# Fitting a minibinder to a WYL domain protein

How does a small helical protein grip a surface that is both greasy and charged? This site on a WYL domain-containing protein from Prochlorothrix hollandica mixes aromatic rings with charged side chains and exposed backbone. A binder has to cover the rings while giving polar groups a substitute for the water they lose.

The target: MDTLEVELLLQGSLAFRYRSKGNQDLSVVWDEHQPIKRVIRRTHSLFWLFREVRAYGLDCYIGGPSLVRDRFVAETRSLLAQYESTEVEI

The 88-residue starting binder: GRLSREEYLELIKRRLRNFAERQKEAMVKVARAFPDETLDNADNMADTFADNLLAKYGVEDDKKLKRRAKRVGRKVAREQAREVLALI

Predicted structure:
């Protein structure tokens, strides 16, 4: 089974509302000082992971690996570009 | 050496109280947004805190200690949460 371990940094209300997703959440820990919850997620699907991350909005940051974060950014830019076309004006 | 169960429970209560005080401003913000979830969120905060602390000391396999730690942790966290609710 091909899986990745991805770090998610949760802030805001999400940090307090987030419950472990079971065995796929290898680690769920409070930062010692800040209201930030660090999750290490084992995932076999970046599609489903990114769907979850998008649902959390600005309260969730992909801490790593950098290749995963960079892919998320690229896919998000493509989605935004789809809706920012100036051809809609006329 | 290792601490007794009672010593771990007192440690958790003390550390959780300190943690909750440091997070009080954040807890107020969350309570304003989700007031009906405030006690449940406090329980979640306490359960996670207890799990983290017992794992840090290598005693997470003691299931009896873990259940007691979550019970006492929730009481501490709910006390703080009720104070937070009084502020909004």
């Amino acid at each position: 089974m091909d899986t990745l371990e991805v770090e998610l940094l949760l802030q805001g209300s999400l940090a307090f509302r987030y419950r472990s997703k079971g065995n796929q959440d290898l680690s769920v820990v409070w930062d010692e000082h800040q209201p930030i919850k660090r999750v290490i997620r084992r995932t076999h699907s970046l599609f489903w992971l990114f769907r979850e991350v998008r649902a959390y909005g600005l309260d969730c940051y992909i801490g790593g690996p950098s290749l995963v974060r960079d892919r998320f950014v690229a896919e998000t830019r493509s989605l935004l570009a789809q809706y920012e076309s100036t051809e809609v004006e006329i | 050496g290792r601490l007794s169960r009672e010593e771990y429970l007192e440690l958790i209560k003390r550390r959780l109280r300190n943690f909750a005080e440091r997070q009080k401003e954040a807890m107020v913000k969350v309570a304003r947004a989700f007031p009906d979830e405030t006690l449940d969120n406090a329980d979640n905060m306490a359960d996670t805190f207890a799990d983290n602390l017992l794992a840090k000391y290598g005693v997470e396999d003691d299931k009896k200690l873990k259940r007691r730690a979550k019970r006492v942790g929730r009481k501490v966290a709910r006390e703080q949460a009720r104070e937070v609710l009084a502020l909004i």

All structures and binding outcomes here are computed, with nothing measured at the bench.

## Candidate 1

Q: Binder Q23, in helix 1, hydrogen-bonds to the target's H33 backbone and rests on its P35, while binder F49, in helix 2, grazes target W30. How do Q23F and F49H alter recognition of the target?

A: Predicted recognition worsens. No reliable pose emerges, so contacts cannot explain why.

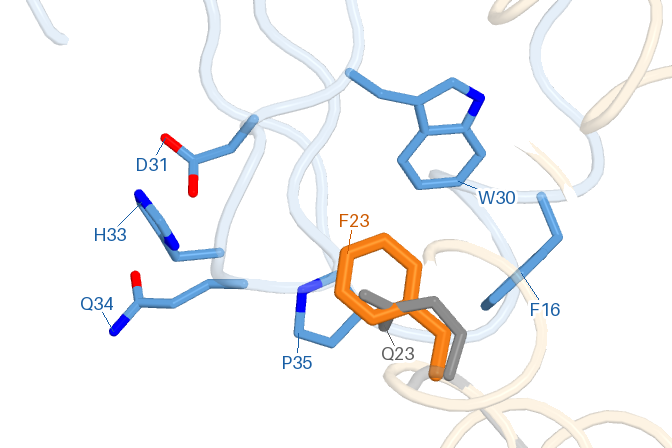
Q23F near target H33 and P35, with the old side chain gray, the new one orange and target residues blue. Each close-up shows one of several predicted models, with close polar atoms joined by dashes; the text counts only contacts that most of the models share.

## Candidate 2

Q: In binder helix 2, E37 forms a salt bridge with target R17, and M45 lies against target F16 and W30, also making a backbone hydrogen bond to the latter. If the starting design acquired E37G and M45I, which way would binding move?

A: Sharply downward, the prediction says, with no dependable pose. Glycine removes the charge, and both replacements may weaken the helix.

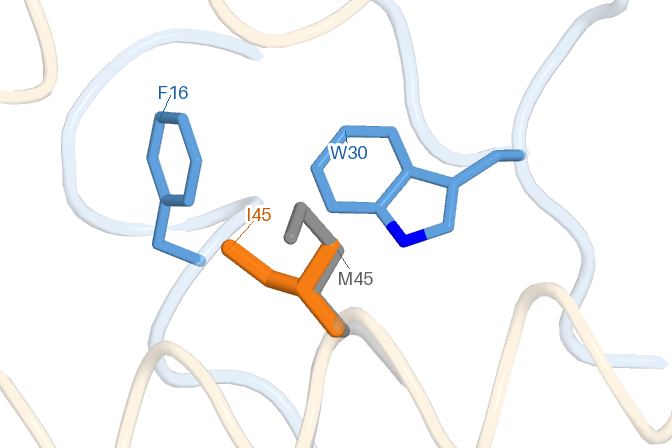
M45I beside target F16 and W30.

## Candidate 3

Q: Binder Q23 meets target H33 and P35, and the backbone of binder D40, in helix 2, hydrogen-bonds to target R19. Do Q23F and D40T make the association less stable?

A: Yes, predicted stability falls. The new ring lies against target H33, Q34 and P35, but the threonine only brushes target R19, and binder A26 leaves target F16. The added packing apparently cannot repay the lost hydrogen bonds.

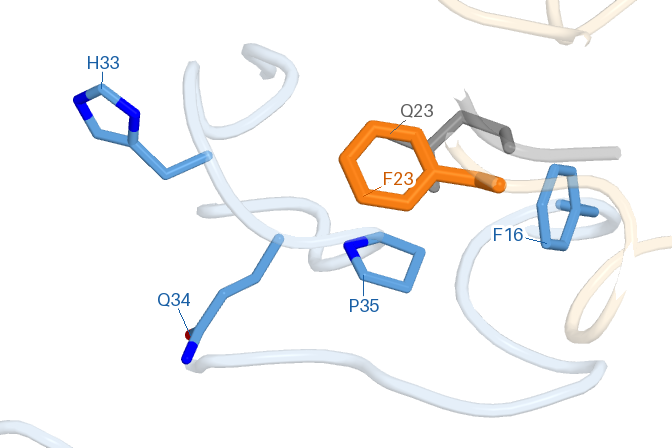
Q23F among target F16, H33, Q34 and P35.

## Candidate 4

Q: Binder F19, in helix 1, leans on target W30, and binder F34, in a loop, covers target S13 and R17. How do F19K and F34V alter recognition?

A: Predicted recognition becomes much worse, and the binder's placement is uncertain. Losing both rings probably strips away useful nonpolar surface.

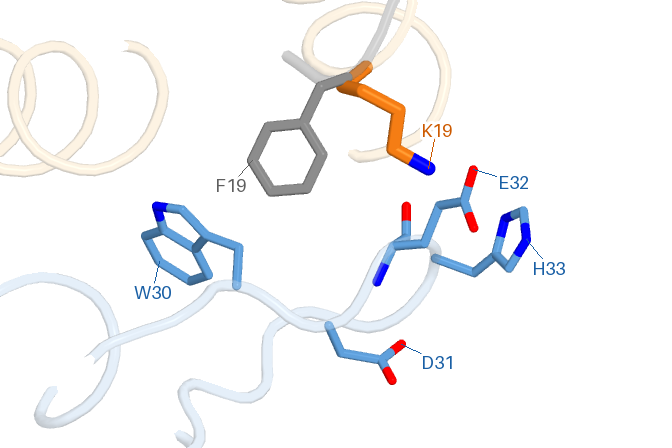
F19K, laid onto the earlier design's pose, near target W30 and E32.

## Candidate 5

Q: Binder A33, in helix 1, has no steady partner, while binder N44, in helix 2, hydrogen-bonds to the backbone of target F16 and Y18 and touches target R19. With A33E and N44E, where would binding go?

A: Upward, most likely, and both replacements enter the best design so far. Binder E44 keeps touching target R19 and trades its hydrogen bonds for a salt bridge with target K37. Binder E33 only skims target S13, and binder M45 loses its F16 contact and W30 hydrogen bond on the target. The new charge pair is a plausible cause, though neither replacement is tested alone.

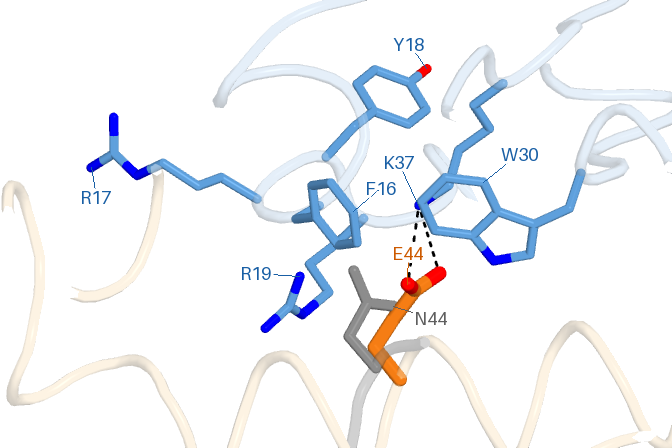
N44E near target F16, Y18, R19 and K37.

## Candidate 6

Q: Binder E37 pairs with target R17, and binder F49 lightly touches target W30. Do E37D and F49I destabilise the association?

A: Yes, predicted stability drops steeply, leaving no trustworthy pose. The shorter acid or the missing ring could be responsible.

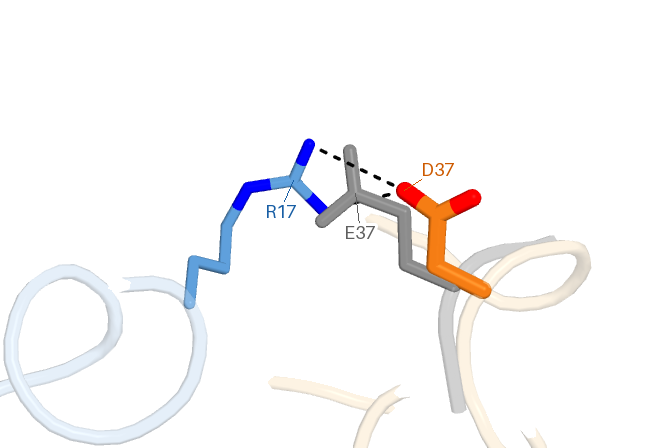
E37D beside target R17.

## Candidate 7

Q: Binder F19 rests on target W30, and binder E37 bridges to target R17. How do F19W and E37D alter recognition?

A: Predicted recognition is about the same, so neither is kept. Tryptophan stays on target W30 and adds a hydrogen bond to the target's D31 backbone, while aspartate preserves the salt bridge. That points toward F49I as the trouble in candidate 6.

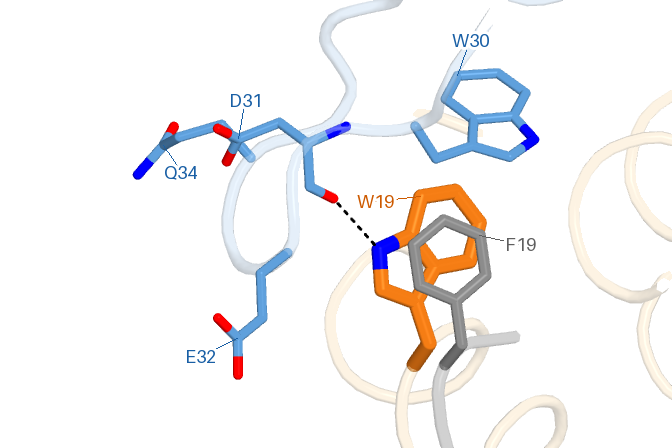
F19W near target W30 and D31.

## Candidate 8

Q: Binder A26, in helix 1, nestles against target F16 and P35. Binder N41, in helix 2, touches target F16 and hydrogen-bonds to target R19. Where would A26W and N41Q send binding?

A: Far downward, most likely. The pose is unresolved, but tryptophan may well overfill a space that suits alanine.

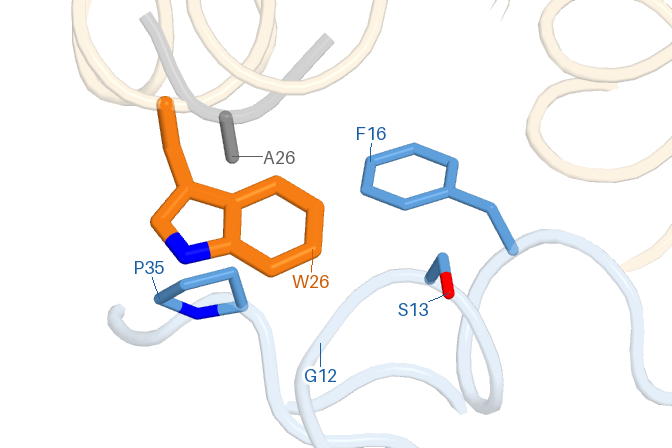
A26W near target G12, F16 and P35.

## Candidate 9

Q: Binder N41 contacts target F16 and R19, and binder E44 contacts target R19 and K37. Do N41D and E44M make the association less stable?

A: Yes, much less stable in the prediction, with no clear arrangement. Methionine cannot form a salt bridge, and aspartate may press an unwelcome charge against target F16.

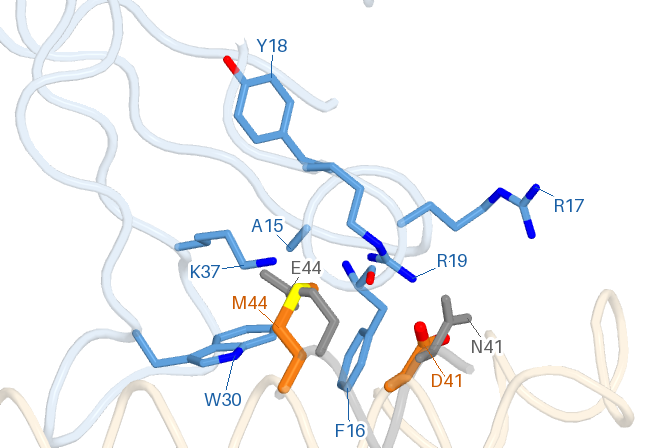
E44M and N41D near target F16, R19 and K37.

## Candidate 10

Q: Binder F34 covers target S13 and R17, while binder E44 pairs with target K37. What do F34Q and E44Q do to recognition?

A: Predicted recognition worsens greatly, and no pose is convincing. The glutamines remove a ring and a charge, either of which could matter.

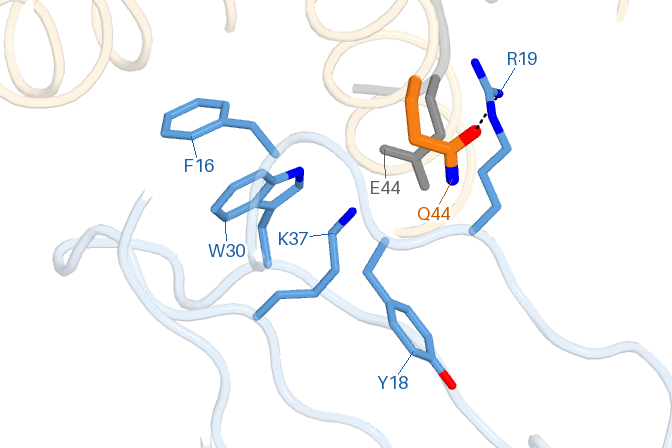
E44Q near target R19 and K37.

## Candidate 11

Q: Binder A26 sits against target F16 and P35, and the binder's D40 backbone bonds to target R19. Given A26V and D40A, which way would binding move?

A: Downward, most likely. Valine meets target G12 and F16, while the new alanine scarcely reaches target R19. Elsewhere, contacts form with target E32 as others with target S13, F16 and V28 disappear, suggesting that the binder shifts.

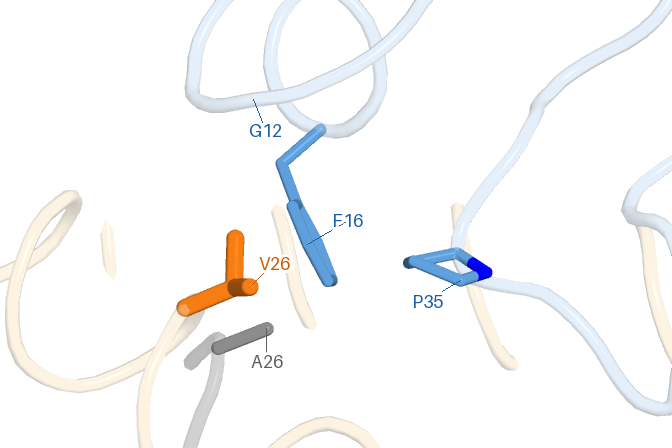
A26V beside target G12, F16 and P35.

## Candidate 12

Q: Binder N41 meets target F16 and R19. Binder N52, in helix 2, hydrogen-bonds to the target's strand backbone at V28 and W30 and touches its V29. Do N41F and N52T destabilise the association?

A: Yes, the predicted loss is large, and the binder cannot be placed reliably. Phenylalanine's side chain cannot replace the bond to target R19, and threonine may not reach the strand.

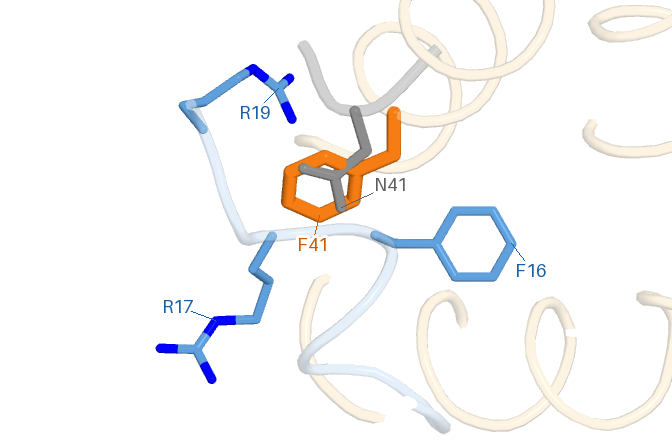
N41F near target F16, R17 and R19.

## Candidate 13

Q: Binder Q23 now touches only target P35, and binder A55, in helix 2, has no steady target contact. How do Q23N and A55R alter recognition?

A: Predicted recognition improves, and both are carried forward. Asparagine stays on target P35, and arginine finds no lasting partner. Binder M45 regains its lost contacts and binder F49 settles onto target W30, so the benefit may be indirect.

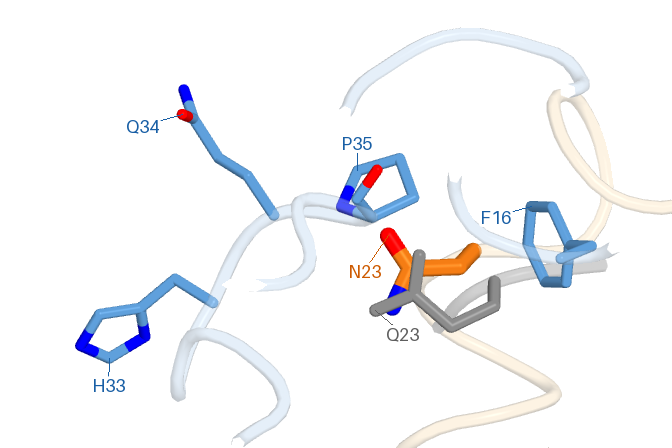
Q23N near target H33 and P35.

## Candidate 14

Q: Binder E37 pairs with target R17, and binder N52 bonds to the backbone of target V28 and W30. If the best design so far acquired E37L and N52Q, where would binding go?

A: Steeply downward, by prediction. Leucine hardly reaches target R17, and glutamine keeps the bond to target W30 but loses the one to V28. Those missing polar links probably contribute.

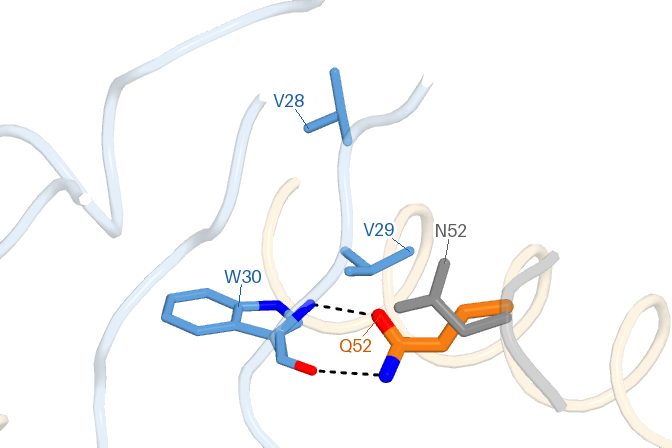
N52Q along target V28, V29 and W30.

## Candidate 15

Q: Binder F19 lies on target W30, and binder F34 on target S13 and R17. Do F19L and F34M make the association less stable?

A: Yes, predicted stability falls sharply. Leucine still meets target W30 and methionine target R17, but the binder's F49 contact and M45 hydrogen bond with target W30 vanish. Flat rings may support this interface in a way that greasiness alone cannot.

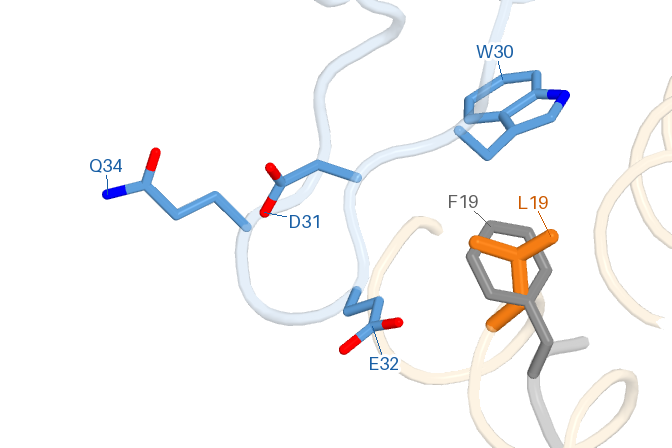
F19L beside target W30.

## Candidate 16

Q: Binder E44 touches target R19 and pairs with target K37, while binder A46, in helix 2, has no steady target contact. How do E44D and A46L alter recognition?

A: Predicted recognition improves, and both are kept. Aspartate forms salt bridges with both target R19 and K37, and binder R15 gains one with target E32, although binder N23 leaves target P35. The shorter acid may fit better between the positive charges. Leucine makes no steady target contact but could help by stabilising the binder.

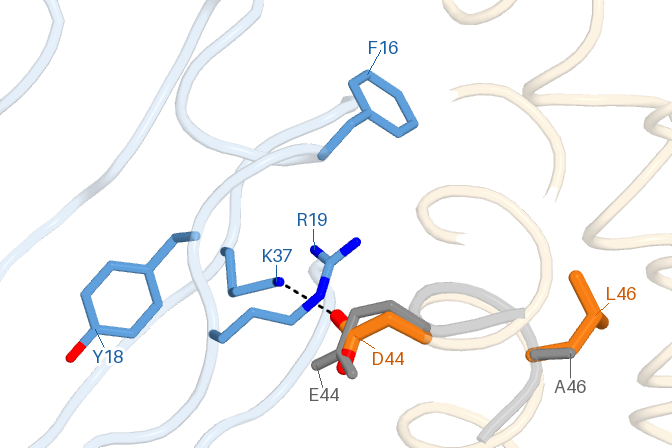
E44D and A46L, with target F16, Y18, R19 and K37.

## What the target wants

Candidate 16 is the best overall, with far better predicted binding than the start. It carries Q23N, A33E, N44D, A46L and A55R.

Its sequence: GRLSREEYLELIKRRLRNFAERNKEAMVKVAREFPDETLDNADDMLDTFADNLLRKYGVEDDKKLKRRAKRVGRKVAREQAREVLALI

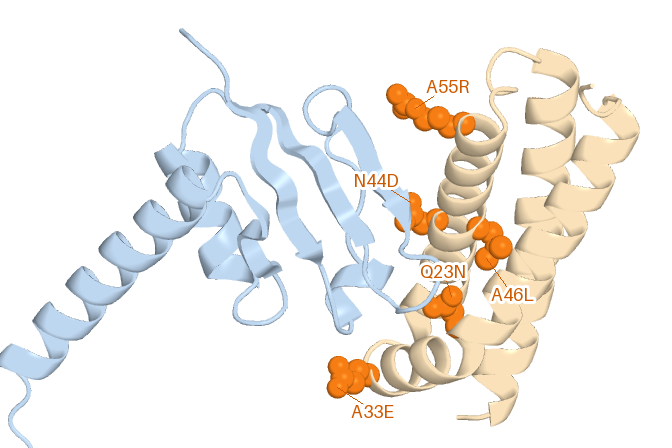
The final complex, with the target pale blue, the binder pale orange and side chains that differ from the start as orange spheres.

The predictions favor nonpolar cover for the target's rings: binder A26, M27, V30 and M45 around target F16, and binder F19, M45, T48 and F49 around target W30. They prefer a small residue at binder position 26 and large nonpolar rings at 19, 34 and 49.

Around that core, they favor an acid at binder position 37 for target R17, and another at 44 for target R19 and K37. Asparagine suits binder position 41, where it bonds to target R19, and 52, where it bonds to the target's strand backbone.

Designs that enlarge binder position 26, remove those rings or charges, or replace either of those asparagines all fare worse in the predictions. Because replacements always come in pairs, each single-position preference remains an inference.